Side-chain swaps in a minibinder against a DUF1961 family protein

A tryptophan on a beta strand was the landmark of this site on a DUF1961 family protein from Butyrivibrio. The site also included a loop of mixed hydrophobic and charged residues and an exposed strand edge. The binder was a 64-residue miniprotein.

Target sequence: MSKLIYENPLGVQENIKDFVFEHVAEISFSNNAMRLSGRRAKDMPAVLWCPVSFPADIRIEWEFRPLTEPGEATFIFAIKDESAFYISYFRRKNEKDRAFHMCRLIKDKGQFIVAEGPDPIPDASESLPWYRMCIIKQGSRVTFLENETVILDFWDDGISCGDILTGGSIGFKQSSELTAEYRNLRVTWI

Starting binder sequence: SHSSDDLKELTIKKVTIKKNDDGTYTFTMYSTLTDKDGNVTELEPVEHIATERIMRIFRYFFGQ

Here is the predicted structure of the unmutated complex.
């Protein structure tokens, strides 16, 4: 039986206290959404890290809308320590080369690219809809979905890329040139 | 996107890190909130307690 264990609309500033922030130029809240910009002059990614430890088997959902064309957005999850986590690059646009428009799932310190494909999110514009992002980690399987379509799918044998991860904390990360909006973060125990 | 009557902007003024006597760490975030009319409110500081393991994670993500 699945159970909602965490919910943060992200558009309500009272709940932003759940996160530790770094390298953020702007955080604003309107229309039930959080708008986030990085500090381009510092060329360091903006990070929002929620240090609460979540179970090993979860569904993570959020809504995302990019407002600038260049830049990448990532979700980091199952963070146990600096050598045990997943990174999902769920949106990446490169100013110079469309061959780098991609999404990836990376296990541990970027050591293992365990899944990759083309970036499923269109280039930013004022008329872009909200995109529904979803990560499912259950046992040996990690799946990334966009608008309920499976984009990346990985079966971890617990051997080739190290041990199957046992859960941990979560966070958002985005490159310094990206401005994007986030809302409706939900974590469900499955 | 459009500005609205409910627009609020959060400014993180500083983050401090203090090592506690028991070997854990306290992160304290100091911030202000600016509404659509330019009124600034100082928010209560937000604290997070971190173990040494959490500190290594923090340094990995924020030290890059």
């Amino acid at each position: 039986m699945s159970k909602l264990i965490y919910e943060n609309p992200l558009g309500v500033q009272e709940n932003i206290k759940d996160f530790v922030f770094e390298h953020v130029a702007e955080i604003s809240f309107s229309n039930n959404a959080m708008r986030l910009s990085g500090r381009r002059a510092k060329d360091m990614p903006a990070v929002l890290w929620c240090p609460v430890s979540f179970p090993a088997d979860i569904r993570i959902e959020w809504e995302f809308r990019p407002l600038t064309e260049p830049g990448e957005a990532t979700f980091i999850f199952a963070i146990k320590d600096e050598s045990a986590f997943y990174i999902s690059y769920f949106r990446r646009k490169n100013e110079k080369d469309r061959a780098f428009h991609m999404c990836r799932l990376i296990k541990d310190k970027g050591q293992f690219i365990v899944a990759e494909g083309p970036d499923p999110i269109p280039d930013a514009s004022e008329s872009l809809p909200w995109y529904r992002m979803c990560i499912i980690k259950q046992g040996s399987r990690v799946t990334f979905l966009e608008n309920e379509t499976v984009i990346l799918d990985f079966w971890d044998d617990g051997i080739s890329c190290g041990d199957i991860l046992t859960g941990g904390s979560i966070g958002f990360k985005q490159s310094s040139e990206l401005t994007a909006e986030y809302r409706n973060l939900r974590v469900t125990w499955i | 996107s459009h500005s609205s009557d409910d627009l609020k902007e959060l400014t993180i003024k500083k983050v401090t890190i203090k090592k506690n006597d028991d070997g854990t760490y306290t992160f304290t975030m100091y911030s202000t909130l600016t509404d659509k009319d330019g009124n600034v409110t100082e928010l209560e500081p937000v604290e997070h307690i971190a173990t040494e393991r959490i500190m290594r994670i923090f340094r990995y993500f924020f030290g890059q």

All structures and effects on binding were computed, not measured. Each design was compared with its parent, the best design up to that point.

At the start, the binder's first strand paired with the target's backbone at Ile27 and Phe29. Other residues in its sheet met the target loop from Lys17 to Phe21, and its helix lay across target Trp49, Ile79 and Glu82.

D6S/K8M was predicted to reduce affinity relative to the starting design. Binder Asp6 had rested against target Ser30 and hydrogen-bonded to the backbone of Asn31, while binder Lys8 had paired backbone to backbone with target Phe29. The variant could not be placed reliably, and the effects of the swaps could not be separated.

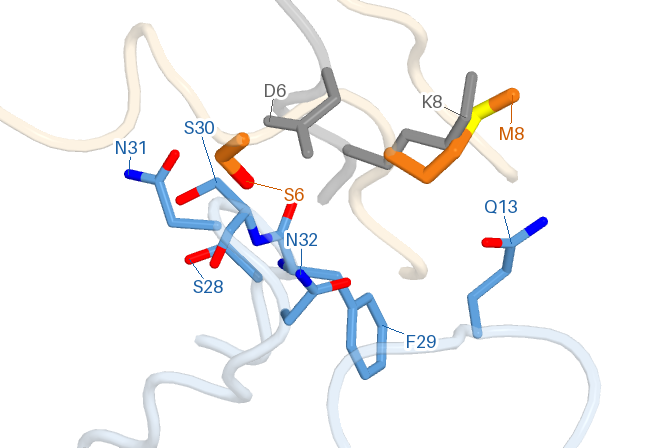
D6S/K8M laid onto the parent's pose near target Phe29, Ser30 and Asn31, with old side chains gray, new ones orange and target residues blue. In every panel, a dashed line is a polar contact in that particular model; the text follows the consensus of the predictions, so the two can differ.

The model suggested that S1L/R56K left affinity about where it was. Binder Leu1, in a loop, reached target Arg35, and binder Leu43 picked up target Gln13. In the binder's helix, Lys56 still touched target Glu82 but lacked the arginine's salt bridge. These changes may have been minor or may have cancelled, and the parent was kept.

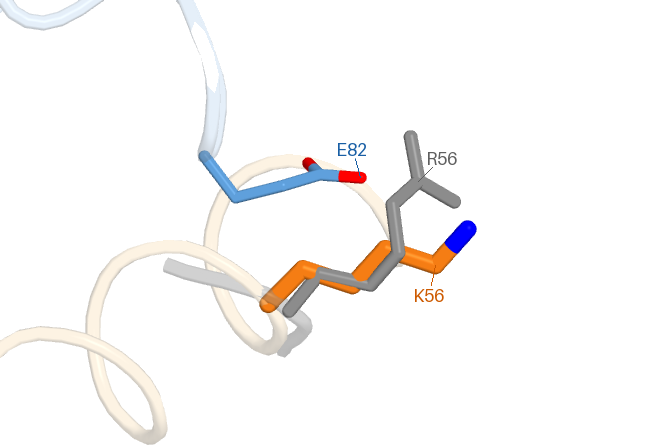
R56K beside target Glu82.

K8Y/E9N made for a worse predicted binder, with no dependable pose. Both swaps lay in the first strand. Removing binder Glu9 might have eased repulsion from target Glu26, and tyrosine could in principle keep Lys8's backbone bond to target Phe29, so the old contacts did not explain the loss.

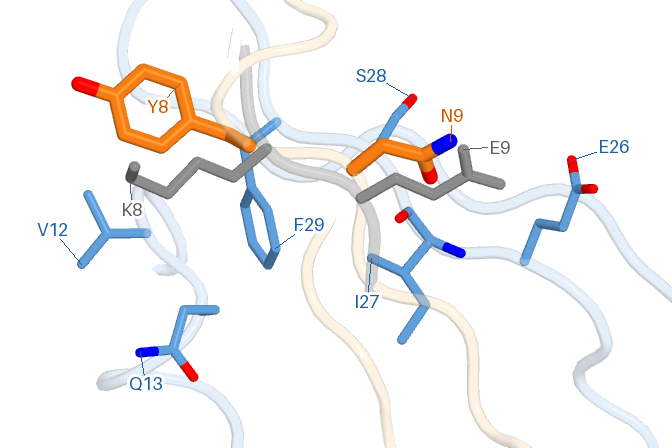
K8Y/E9N near target Glu26, Ile27 and Phe29.

L10Q rendered the binder less potent in the prediction. Binder Leu10 had joined target Ile27 through both a backbone hydrogen bond and side-chain packing. The new pose was uncertain, but a polar amide probably suited that hydrophobic neighbor poorly.

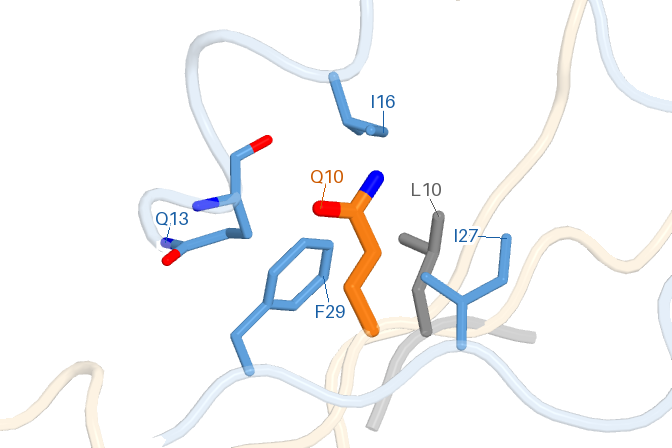
L10Q laid onto the parent's pose, with target Ile16, Ile27 and Phe29.

The R53A/F58Y variant's computed affinity increased, and it became the parent. In the binder's helix, Ala53 gave up the arginine's contacts with target Lys80 and Asp81. Binder Phe58 had touched target Val20 and Trp49; tyrosine stayed against Val20 and added a hydrogen bond to target Glu22. Binder Leu10 also gained target Phe21, and binder Phe61 gained target Val47. The new hydroxyl was a plausible contributor, but neither swap was tested alone.

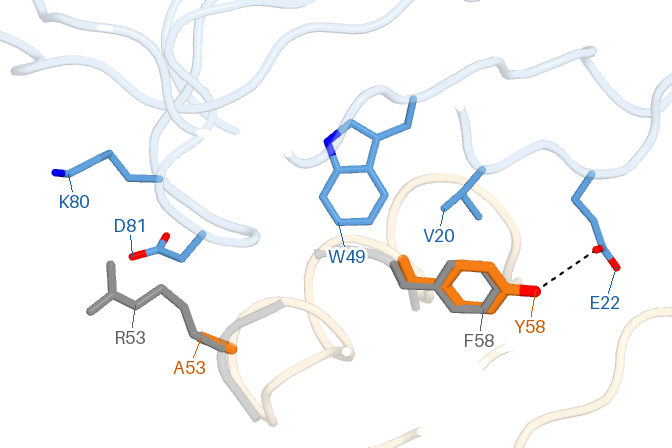
R53A/F58Y with target Val20, Glu22, Trp49, Lys80 and Asp81.

With Y58H, predicted affinity stayed about level, so tyrosine was retained. Histidine kept the hydrogen bond to target Glu22 but lost contact with Val20. Binder Met29 and Phe62 also lost some packing against that loop, while binder His48 gained contact with target Phe19. Either polar ring seemed able to serve here.

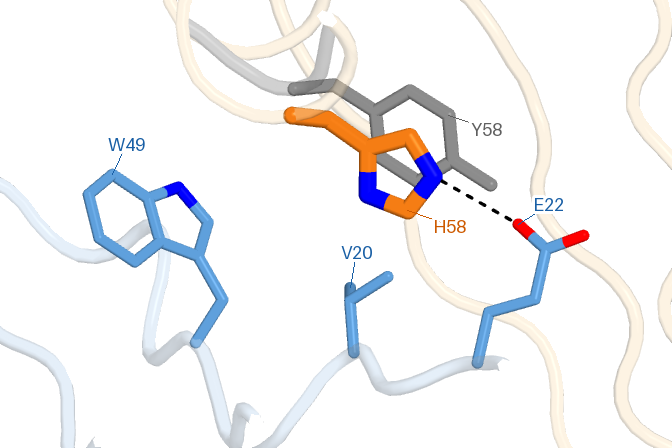
Y58H with target Val20, Glu22 and Trp49.

S4H/I57K was predicted to reduce affinity sharply and gave no trustworthy pose. Binder Ser4, in a loop, had only grazed target Ser30 and Asn31, whereas Ile57 in the binder's helix had nestled against target Trp49, Ile79 and Asp81. A charge in that largely hydrophobic patch was the likelier cause, though the pair did not isolate it.

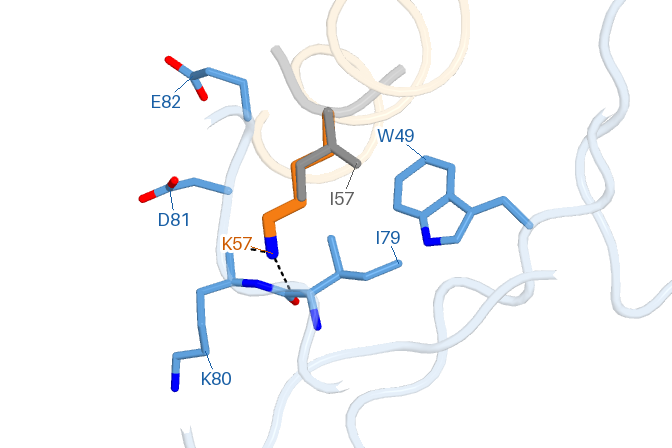
I57K among target Trp49, Ile79 and Asp81.

The model suggested that L10P left affinity far lower than before. Binder Leu10 had lain against target Phe21 and Ile27 and bonded to the latter's backbone. Proline lacks an amide hydrogen and fits strands poorly, so it probably disrupted the pairing, although no reliable structure showed this.

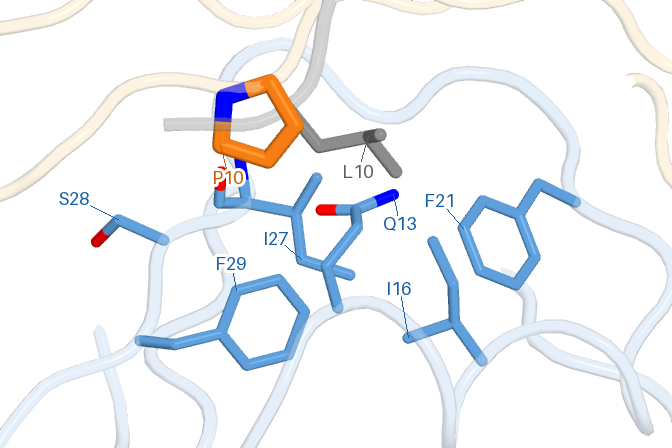
L10P near target Phe21 and Ile27.

I54F/I57K made for a much worse predicted binder, whose placement was unresolved. Both isoleucines of the binder's helix had touched target Trp49. Lysine at position 57 again accompanied a large loss, leaving the effect of the bulkier Phe54 unknown.

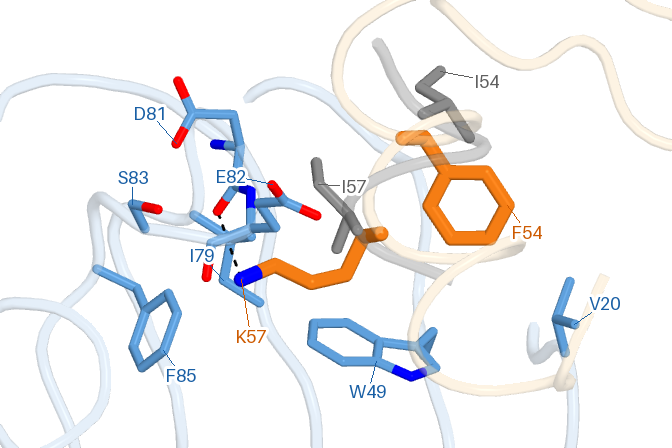
I54F/I57K with target Trp49, Ile79 and Asp81.

H48E rendered the binder far less potent in the model. His48, on the binder's fourth strand, had hydrogen-bonded to the backbone of target Lys17 and leaned on Val20. No credible pose emerged, but glutamate cannot normally donate a bond to a backbone carbonyl, and its charge may have been unwelcome near target Asp18.

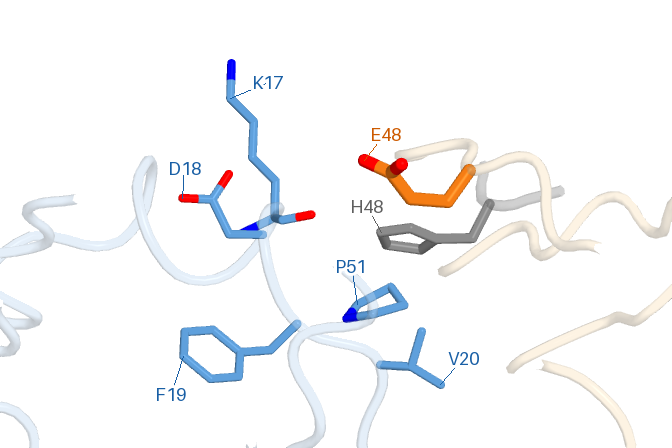
H48E beside target Lys17, Asp18 and Val20.

The I57N variant's computed affinity decreased steeply, and it found no settled pose. This swap tested binder position 57 alone. Even a neutral polar residue of similar size failed to replace isoleucine, suggesting that target Trp49 and Ile79 needed a hydrophobic partner.

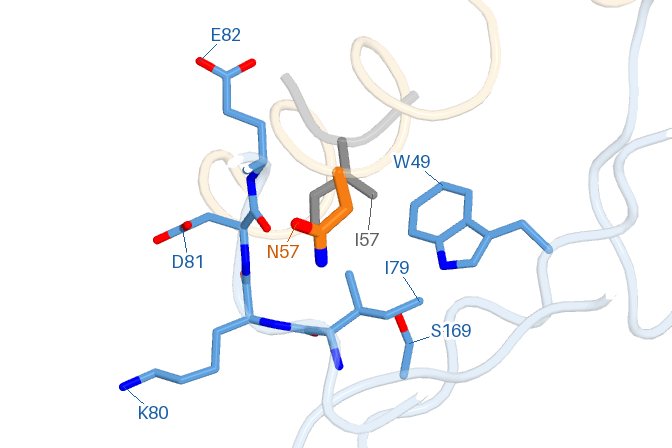
I57N with target Trp49, Ile79 and Asp81.

With M29G, predicted affinity fell and the binding arrangement became uncertain. Met29, on the binder's second strand, had covered target Val20 and Phe21. Glycine offered no side chain for that job and may also have loosened the sheet.

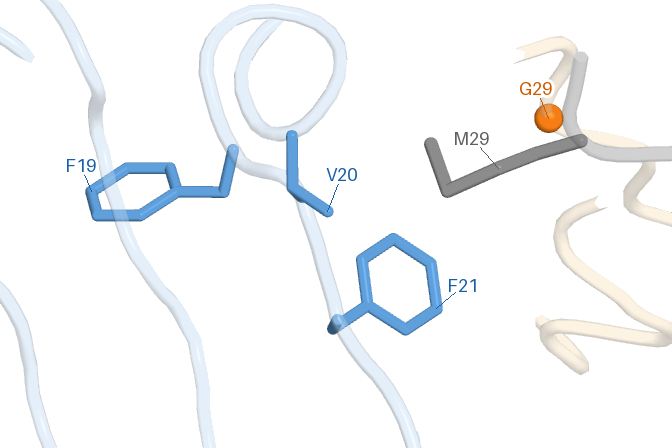
M29G laid onto the parent's pose beside target Val20 and Phe21.

K8I/L10F was predicted to reduce affinity greatly, with no convincing pose. Both binder positions had paired with the target's strand, at Phe29 and Ile27 respectively. Phenylalanine may have been too bulky for the leucine's place against target Phe21 and Ile27, but K8I could have shared the blame.

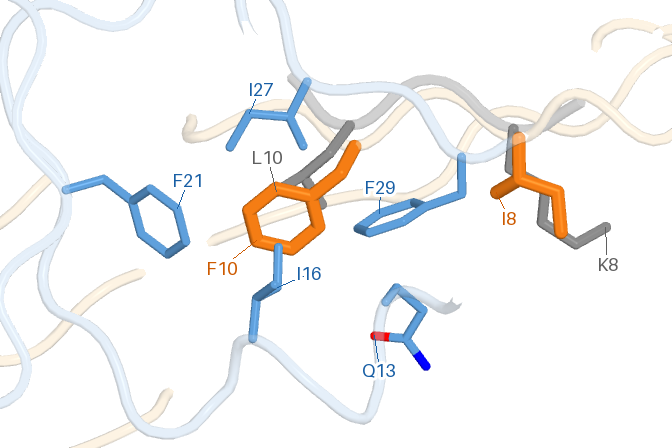
K8I/L10F near target Phe21, Ile27 and Phe29.

The model suggested that R56N left affinity essentially unchanged, and the swap was not kept. Binder Asn56 touched target Glu82, as arginine had in this parent. Together with the earlier lysine variant, this implied that the position demanded neither arginine nor a positive charge.

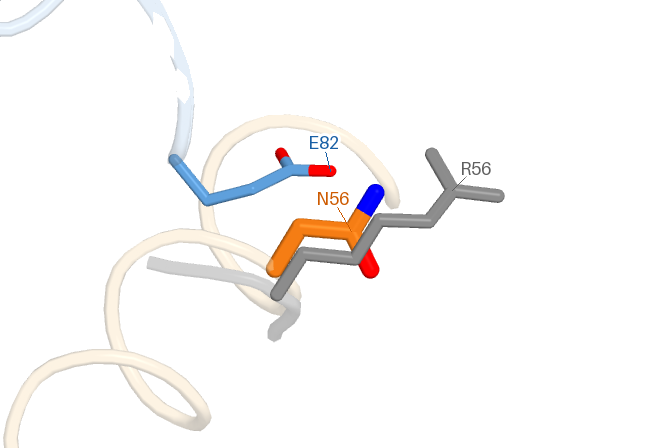
R56N beside target Glu82.

A50F made for a far better predicted binder and was carried forward. Ala50, on the binder's fourth strand, had made no lasting contact, whereas phenylalanine reached target Val20. Binder Phe27 also met Val20 as binder Met29 lost touch with it, and binder Tyr58 settled against target Glu22. The ring probably filled empty space beside a hydrophobic surface.

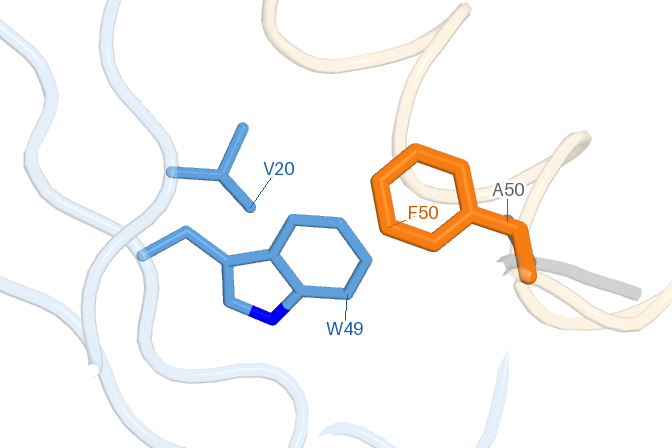
A50F with target Val20 and Trp49.

I54V rendered the binder neither more nor less potent in the prediction, and the parent stood. The smaller helix residue still reached target Trp49, which apparently sufficed. Binder Val15 and Tyr58 lost their contacts with target Glu22, including the tyrosine's hydrogen bond, suggesting that this bond was dispensable here.

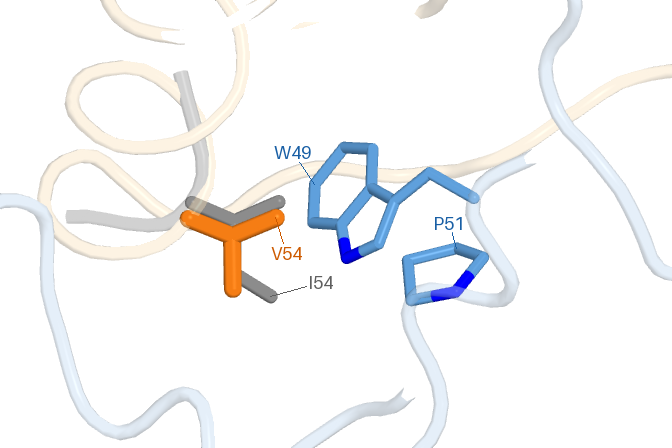
I54V with target Trp49 and Pro51.

The L33R variant's modelled affinity decreased markedly. Leu33, on the binder's second strand, had sat against target Gln13, which arginine only brushed. Binder Asp6 also lost a hydrogen bond to target Ser30, so the long charged side chain may have unsettled this end of the interface.

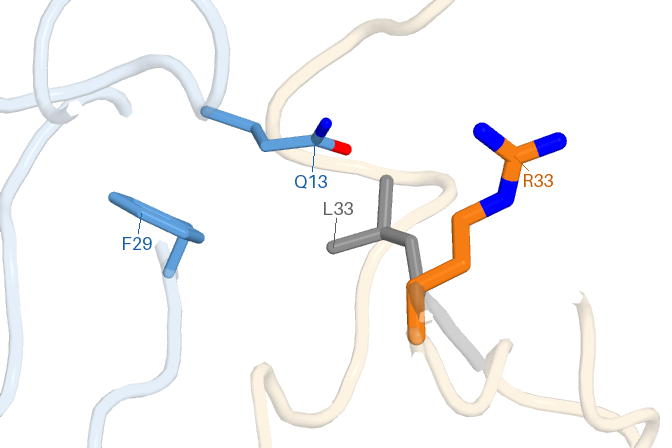
L33R near target Gln13 and Phe29.

With F27R, predicted affinity rose, and the swap was kept. On the binder's second strand, arginine preserved the phenylalanine's contact with target Val20 while adding a hydrogen bond to the backbone of target Phe21 and a salt bridge with Glu22. Binder Ile12 also gained target His23. These gains apparently outweighed the packing lost by binder Val15 and Tyr58 against target Glu22, and by binder Tyr60 against target Lys109. Arginine's hydrocarbon stem and charged tip seemed to match the loop's mixed chemistry.

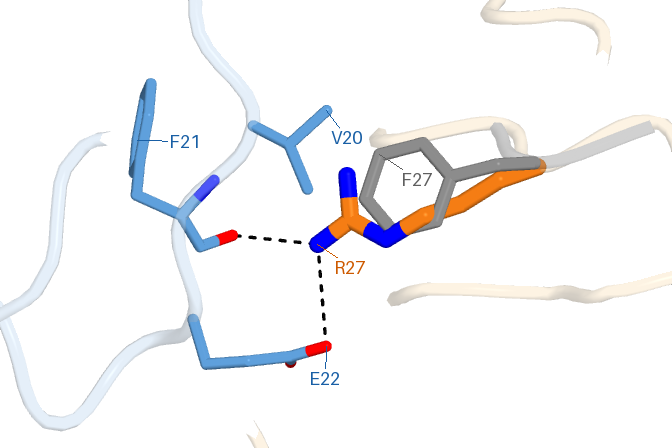
F27R with target Val20, Phe21 and Glu22.

The best design overall carried F27R/A50F/R53A/F58Y. It was predicted to bind far better than the start, with a confidently modelled interface.

Final binder sequence: SHSSDDLKELTIKKVTIKKNDDGTYTRTMYSTLTDKDGNVTELEPVEHIFTEAIMRIYRYFFGQ

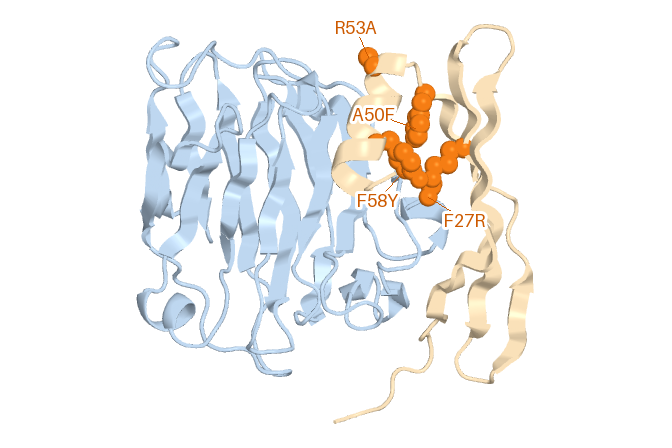
The whole final complex, with the target pale blue, the binder pale orange and the side chains changed by F27R/A50F/R53A/F58Y as orange spheres.

The predictions favored a binder that covered target Val20, Phe21 and Trp49 with hydrophobic side chains: an aromatic ring at binder position 50, isoleucine at 57, methionine at 29 and isoleucine or valine at 54. They also favored polar groups with specific partners, namely binder Arg27 at target Glu22 and binder His48 at the backbone of target Lys17, with either tyrosine or histidine acceptable at binder position 58. Toward the target's strand edge, they preferred intact backbone pairing and leucines at binder positions 10 and 33. Binder position 56 was tolerant, and 53 did not need its arginine. The changes to avoid in the binder were polar residues at 10 or 57, proline in the pairing strand, glycine at 29, glutamate at 48 and arginine at 33.